The target was the BREX-3 system P-loop-containing protein BrxF from Bacillaceae, possibly a single domain of it: MDLYILEKEMALMHNWWHKLIFICASNELGTIEIGEKIATLNEDIYTVNLNLIMSETLVNISEEKYPLYVEEVTRETFDNPFKIYLLQHIDVLFDPVIKINPIRLLENISKKSKLIVIWPGEYKNNQLVYAQEGHPEYFLSGSFEGKVILI

The starting design was a 91-residue minibinder: GVEEVRRLLKRMLAIVESAPGPEALDKEEVQKLARQAQELLERMKGDPENREIVQALLYMIEDLRAAADDGDLEGARSILARALFVVKRIQ

Co-folded model of the target and the binder:
């Protein structure tokens, strides 16, 4: 497991304009094991479950207000520049009803806060990919500012 | 209908939240309730107004079943919270 490369990048990320790392798992490791190992690397790592936070916040909000409340929730959640936030379970960001670009949201947060994102999809042909064609939440982007680490 | 799907999701969430650790998770009951939810959702696929929502929920329940088999309590809780958010949009 290539956590040595991650530890090197973590030591440097405070200097970056976008303090953003995407972890893309190989077929050989489960996301639970990856998340647990990363969470124990450093006492400054704080695990965040966006699926829980966003779903619980938005369930009682009218849909036209979702982008505003997503911004508010992210501001309240990622408010400590000395922590490194480990993002597991971000699938909610790909729901079309929310009407945000997940990559742009993560990039904006990462200007002030350090993010390690366990990508819930694939990285191929220099693109981050979530789901597949035909899936209601299908998303891909080859345009992003974060660093990718393959584990 | 949709109200029964919602009740099944809430029941599964309660099972997951009450488990003190992966070994205590009643995986068989979660799988049973998940299959019941899948059966109800499959019958709802014919409604074009809800087709995308139902398909998204079916994907989520497959992921839930895998998470439960793996003892991934945080993942299971995460998926169930998402499903409860999504199921409110069924007409």
């Amino acid at each position: 497991m290539d956590l040595y490369i991650l530890e090197k990048e973590m030591a440097l990320m405070h200097n970056w304009w976008h303090k953003l790392i995407f972890i893309c798992a190989s077929n050989e490791l489960g996301t639970i094991e990856i998340g647990e190992k990363i969470a124990t690397l450093n006492e400054d790592i704080y695990t965040v479950n966006l699926n829980l936070i966003m779903s619980e916040t938005l369930v009682n909000i009218s849909e036209e207000k979702y982008p505003l409340y997503v911004e508010e929730v992210t501001r309240e959640t990622f408010d400590n520049p000395f922590k490194i936030y480990l993002l597991q379970h971000i699938d909610v960001l790909f729901d079309p009803v929310i009407k945000i670009n997940p990559i742009r949201l993560l990039e904006n947060i990462s200007k002030k806060s350090k993010l390690i994102v366990i990508w819930p999809g694939e990285y191929k042909n220099n693109q981050l990919v979530y789901a597949q064609e035909g899936h209601p939440e299908y998303f891909l982007s080859g345009s992003f500012e974060g660093k990718v680490i393959l584990i | 209908g949709v109200e029964e799907v919602r009740r099944l999701l809430k029941r599964m969430l309660a099972i997951v939240e009450s488990a003190p650790g992966p070994e205590a998770l009643d995986k068989e009951e979660v799988q049973k309730l998940a299959r019941q939810a899948q059966e109800l959702l499959e019958r709802m696929k014919g409604d074009p107004e809800n087709r995308e929502i139902v398909q998204a929920l079916l994907y989520m329940i497959e992921d839930l079943r895998a998470a439960a088999d793996d003892g991934d309590l945080e993942g299971a809780r995460s998926i169930l919270a998402r499903a409860l958010f999504v199921v409110k949009r069924i007409q």

The site on BrxF comprised a largely nonpolar helical surface (L52, L58, V59, Y66, V92, V97), neighbouring polar residues (N49, N51, H89, D91, D95) and a loop bearing H135, P136 and E137. The binder, which served as the initial lead, faced it with helices 3 and 4 and their connecting loop. All structures and binding effects described here were computed, and none was tested experimentally.

## Variant 1: D70, A81, F85

D70→R in helix 3, with A81→V and F85→P in helix 4, scored far below the lead. No reliable complex was obtained. F85 had rested against target L58, V59, Y66 and their neighbours; proline removes that aromatic surface and probably distorts the helix.

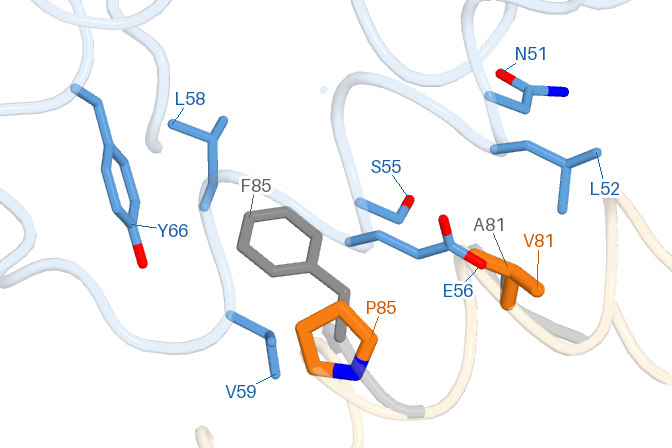
F85→P and A81→V overlaid on the lead's pose near target L52, V59 and Y66, with old side chains gray, new ones orange and target residues blue. Each close-up shows one of several predicted models, with close polar atoms joined by dashes; the text goes by what most predictions agree on, which may be fewer bonds.

## Variant 2: E52, D72, R82, L84

Predicted binding was greatly reduced by E52→K (helix 3), D72→R (loop), and R82→V and L84→A (helix 4). The binder's placement became uncertain. Valine cannot reproduce R82's salt bridge to target E137, although the two charge reversals may also have contributed.

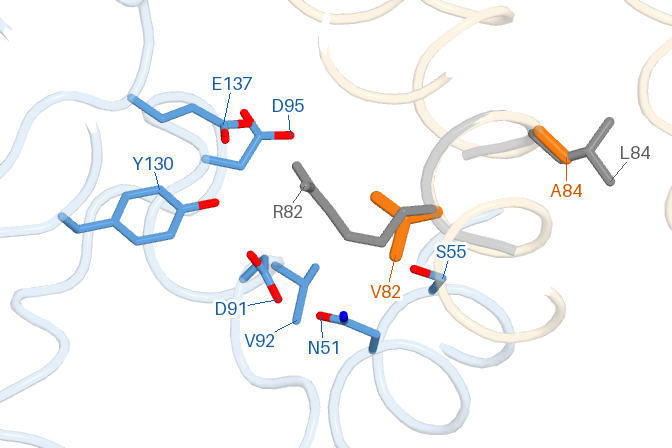
R82→V and L84→A overlaid on the lead's pose near target D91, V92 and E137.

## Variant 3: R82, R89

The helix 4 pair R82→K and R89→I was computed to be strongly unfavorable. No dependable pose emerged. Lysine retains the charge that faced target E137, but isoleucine cannot ion-pair with target D95 as R89 had.

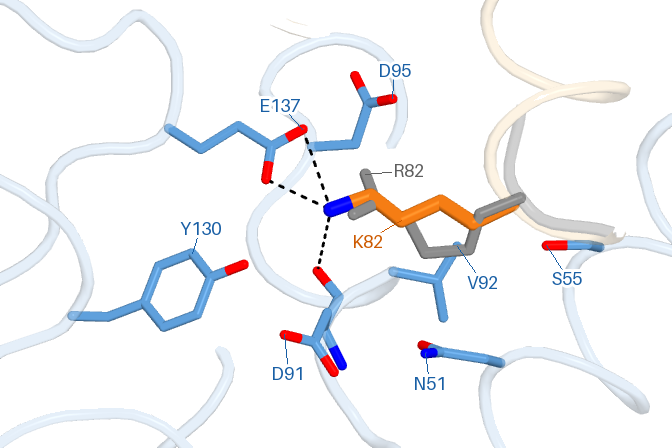
R82→K beside target D91, V92 and E137.

## Variant 4: Y59, R77, A81

Combining Y59→S in helix 3 with R77→H and A81→S in helix 4 was predicted to impair binding severely. Y59 had covered target H135 and P136, while R77 and A81 met target L52. Smaller or more polar replacements plausibly weakened both patches, though the complex was too uncertain to confirm this.

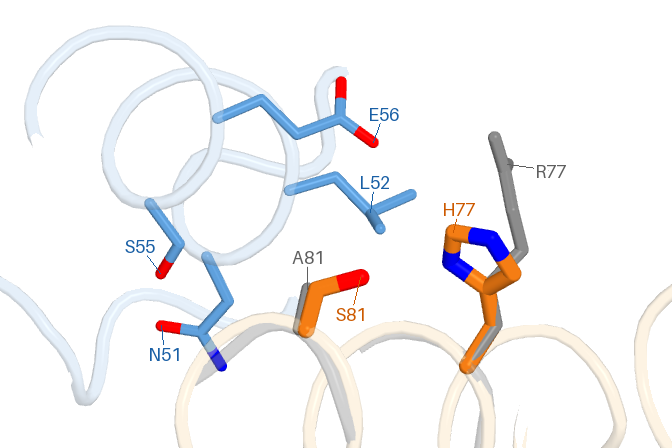
A81→S and R77→H overlaid on the lead's pose near target L52 and S55.

## Variant 5: P22, E39, R65, R89

With P22→A, E39→A, R65→Q and R89→Q, the binder was predicted to bind much more weakly. Only position 89 made persistent contact. Glutamine there still touched target V97 but reduced the salt bridge with target D95 to a hydrogen bond, and F85 lost target V59. The missing charge is a likely cause, although the other substitutions could have affected the fold.

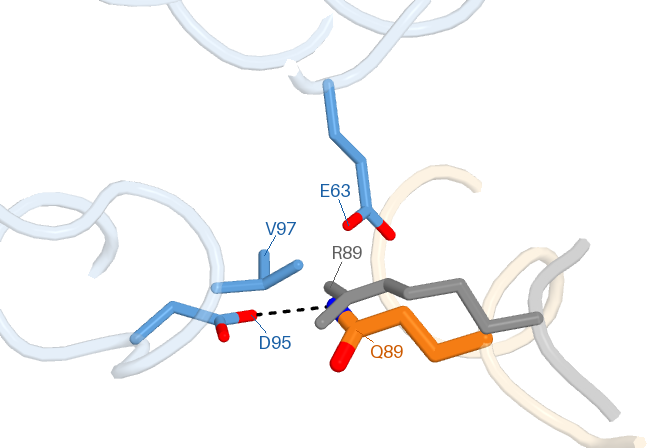
R89→Q beside target D95 and V97.

## Variant 6: E74, A81, F85

E74→K, A81→G and F85→L, all in helix 4, scored far below the lead. The binder was not reliably positioned. Lysine reverses the charge of a side chain that had hydrogen-bonded to target N49, glycine tends to loosen helices, and leucine offers less nonpolar surface than phenylalanine.

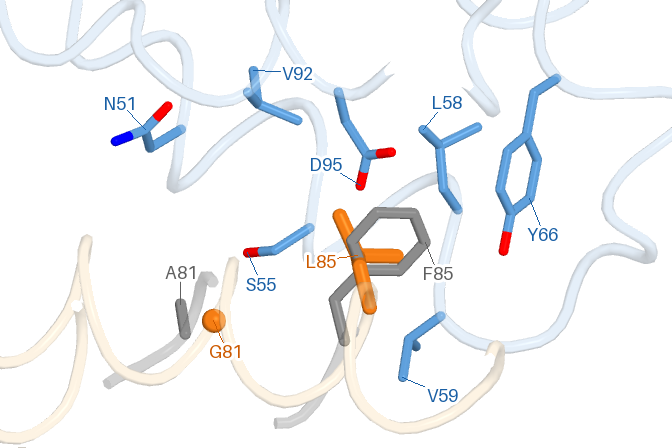
F85→L and A81→G near target L58, V59 and Y66.

## Variant 7: E52, E74, A81, R89

A large loss of predicted binding followed E52→L, E74→K, A81→T and R89→Y. The arrangement of the complex was unresolved. The native-length reach and charge of E74 and R89 had served target N49 and D95, respectively, and both were altered, while β-branched threonine is a poor helix former.

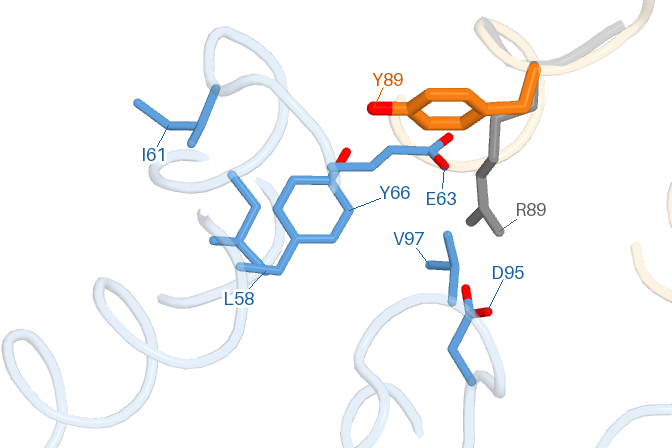
R89→Y overlaid on the lead's pose near target Y66, D95 and V97.

## Variant 8: E74, F85

E74→R with F85→W was computed to be highly unfavorable. No credible pose resulted. Tryptophan may be too bulky for the space among target L58, V59 and Y66, but its effect could not be separated from the charge reversal facing target N49.

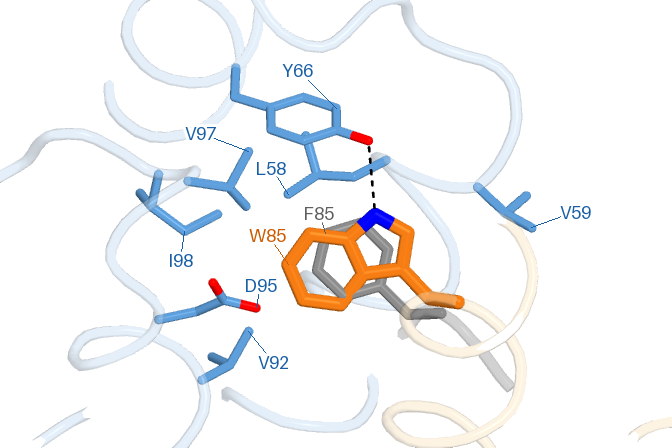
F85→W among target L58, V59, Y66 and V97.

## Variant 9: Y59, E74, S78

Y59→L, E74→K and S78→T were together predicted to impair binding greatly. Docking was again uncertain. S78, in helix 4, had hydrogen-bonded to target N51 and touched target H89, where an added methyl might cause crowding. The ring against target H135 and the carboxylate at target N49 were also removed.

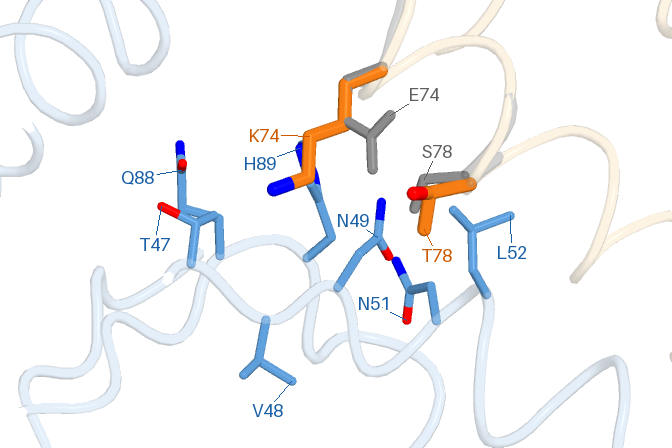
S78→T and E74→K overlaid on the lead's pose near target N49, N51 and H89.

## Variant 10: E52, A56

Predicted binding was improved by E52→D and A56→Q in helix 3, and this variant became the current lead. Alanine had only grazed target P136, whereas glutamine lay against P136 and E137 and hydrogen-bonded to target D95 and E137. Position 52 remained marginal, so the longer reach at 56 was the likelier source of the gain.

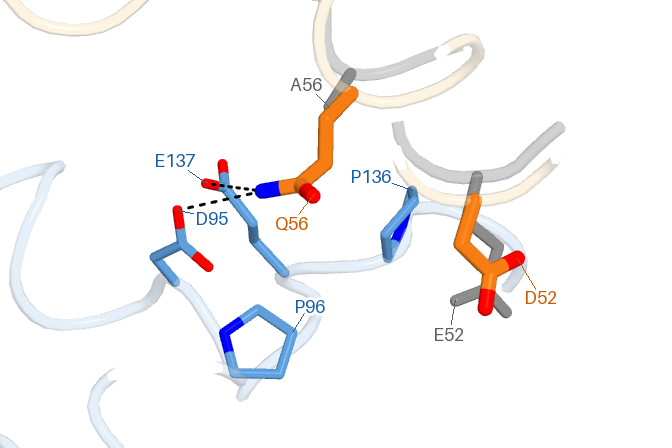
A56→Q and E52→D near target D95, P136 and E137.

## Variant 11: S78, A81, R82, K88

S78→G, A81→M, R82→H and K88→Q, all in helix 4, scored above the current lead and were carried forward. Methionine kept alanine's contact with target L52 and extended to target E56. Histidine exchanged salt bridges with target D91 and E137 for hydrogen bonds to target D95 and, through the backbone, S55. Glycine gave up the hydrogen bond to target N51, and glutamine those to target V59 and N60. Given these losses, the contacts did not fully explain the gain.

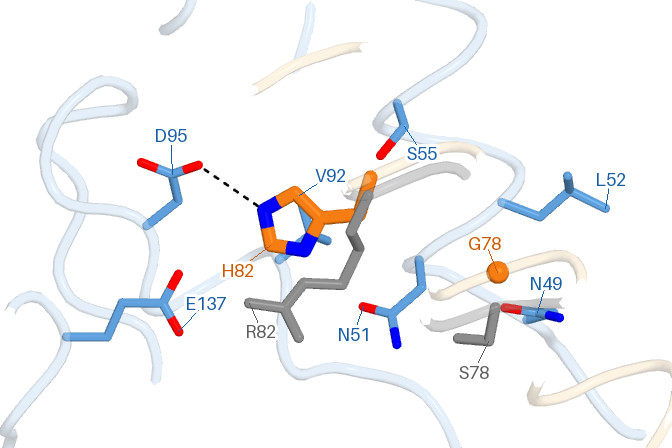
R82→H and S78→G near target N51, S55 and D95.

## Variant 12: D52, Q56, M81, F85

The variant bearing D52→Y, Q56→I, M81→L and F85→D was predicted to bind far more weakly than the current lead. It had no well-defined pose. Aspartate placed a charge where F85 had met target L58, V59 and V97, probably a costly burial, and branched side chains at 56 and 81 may have fitted poorly.

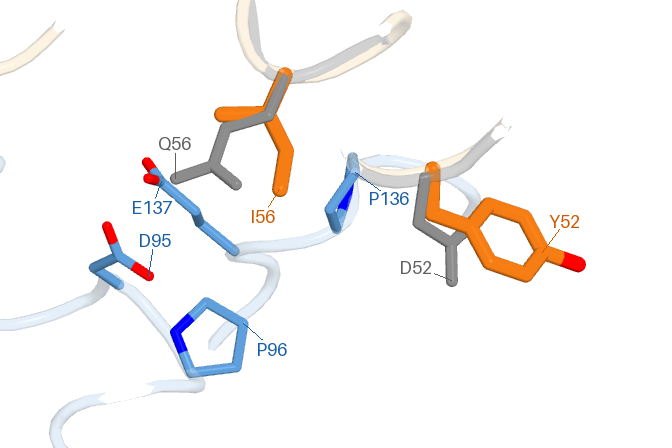
Q56→I and D52→Y overlaid on the lead's pose near target D95, P136 and E137.

## Variant 13: E74, V86

E74→Y and V86→Y in helix 4 scored far below the current lead. Y74 still hydrogen-bonded to target N49 and added contact with target L52, while Y86 pressed against target D95, which valine had only brushed. Binder Q56 gained a hydrogen bond to target H135 but lost D95, and both it and binder Q55 lost target P136. The added bulk may therefore have displaced helix 3.

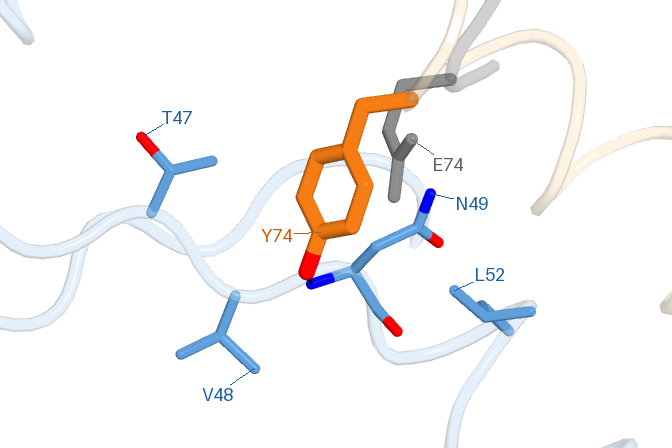
E74→Y beside target N49 and L52.

## Variant 14: E74, M81, F85, R89

Predicted binding was sharply reduced with E74→Q, M81→K, F85→L and R89→N. The complex could not be modelled with confidence. Lysine brought charge close to nonpolar target L52, leucine shrank the central hydrophobic contact, and asparagine could not sustain the salt bridge to target D95.

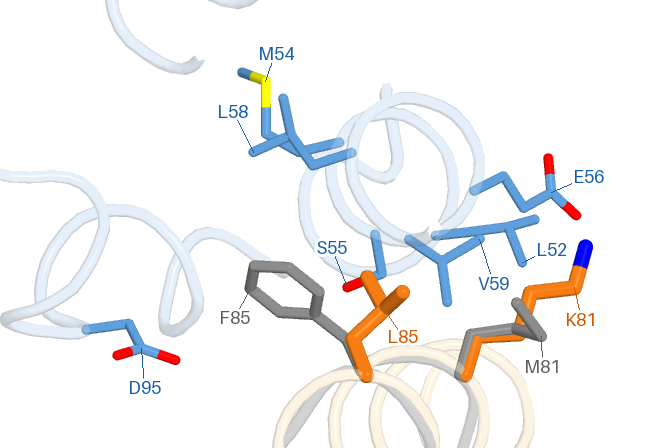
F85→L and M81→K overlaid on the lead's pose near target L52, L58 and V59.

## Variant 15: Y59, D72, Q88, R89

Y59→K, D72→E, Q88→A and R89→E were computed to be very unfavorable in combination. No trustworthy pose was found. Glutamate at 89 would be expected to repel target D95, and lysine at 59 lacks the ring that had lain on target H135 and P136.

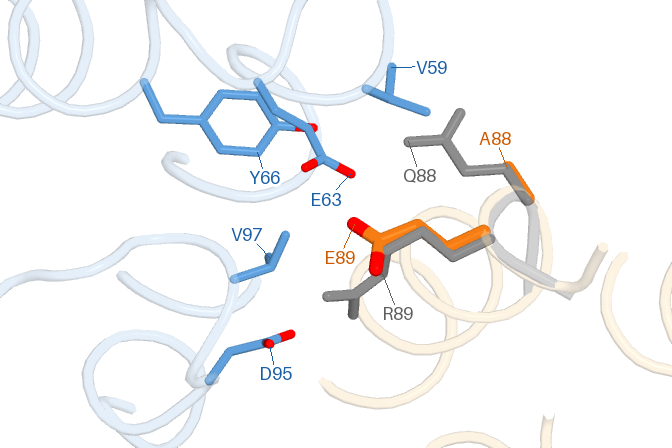
R89→E and Q88→A overlaid on the lead's pose near target V59, D95 and V97.

## Variant 16: Q56, L64, H82

Q56→M and L64→V in helix 3, with the reversion H82→R, were predicted to improve binding and were retained. Methionine stayed against target P136 and E137 without glutamine's hydrogen bonds, suggesting that packing sufficed there. Arginine relinquished histidine's hydrogen bonds but regained the salt bridge to target E137 and contact with target N51 and D91. V64 made no lasting contact. Binder M81 also spread onto target S55 and V59, so no substitution could be credited alone.

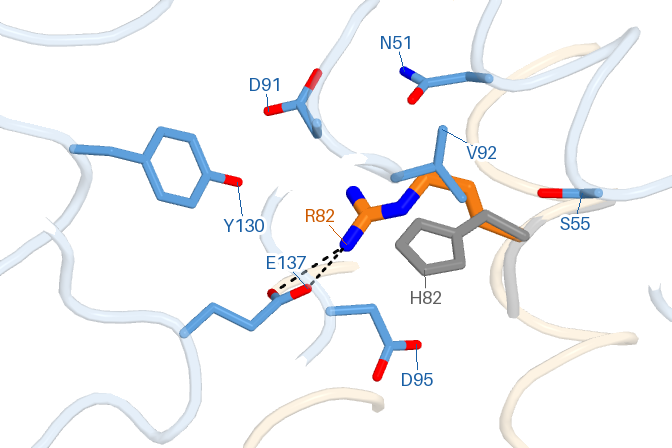
H82→R beside target N51, D91, V92 and E137.

## The resulting design

Variant 16 was the best design overall and scored far above the start, with a confidently modelled interface. It carried E52→D, A56→M, L64→V, S78→G, A81→M and K88→Q: GVEEVRRLLKRMLAIVESAPGPEALDKEEVQKLARQAQELLERMKGDPENRDIVQMLLYMIEDVRAAADDGDLEGARGILMRALFVVQRIQ

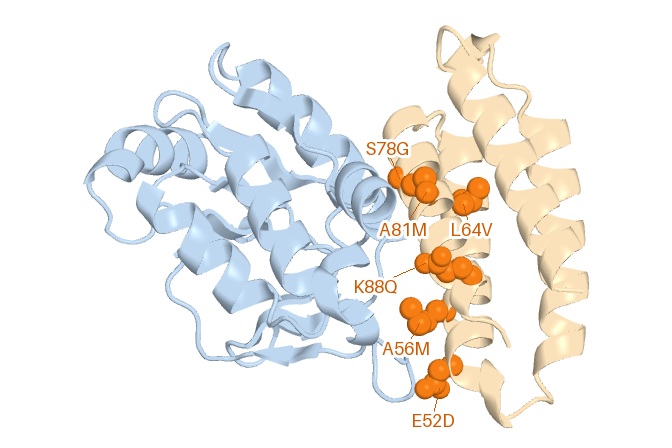
The final complex, with the target pale blue, the binder pale orange and side chains differing from the start as orange spheres.

The predictions favored a hydrophobic centre on binder helix 4: phenylalanine at 85 against target L58, V59, Y66 and V97, and flexible, unbranched methionine at 81 across target L52 to V59. Beside it they favored arginine at 89 for target D95 and at 82 for target E137, although histidine at 82 also appeared in an improved variant. Glutamate at 74 hydrogen-bonded to target N49. On helix 3, the target's H135–E137 loop was best served by tyrosine at 59 and a long, unbranched residue at 56.

Every variant replacing binder Y59, E74, F85 or R89 was predicted to bind much more weakly, whereas the hydrogen bonds of S78 and K88 appeared dispensable. Because substitutions always came in groups, these preferences are inferences. The predictions argued against proline, charge or altered size at 85, loss of positive charge at 89, positive charge at 74, and paired tyrosines at 74 and 86.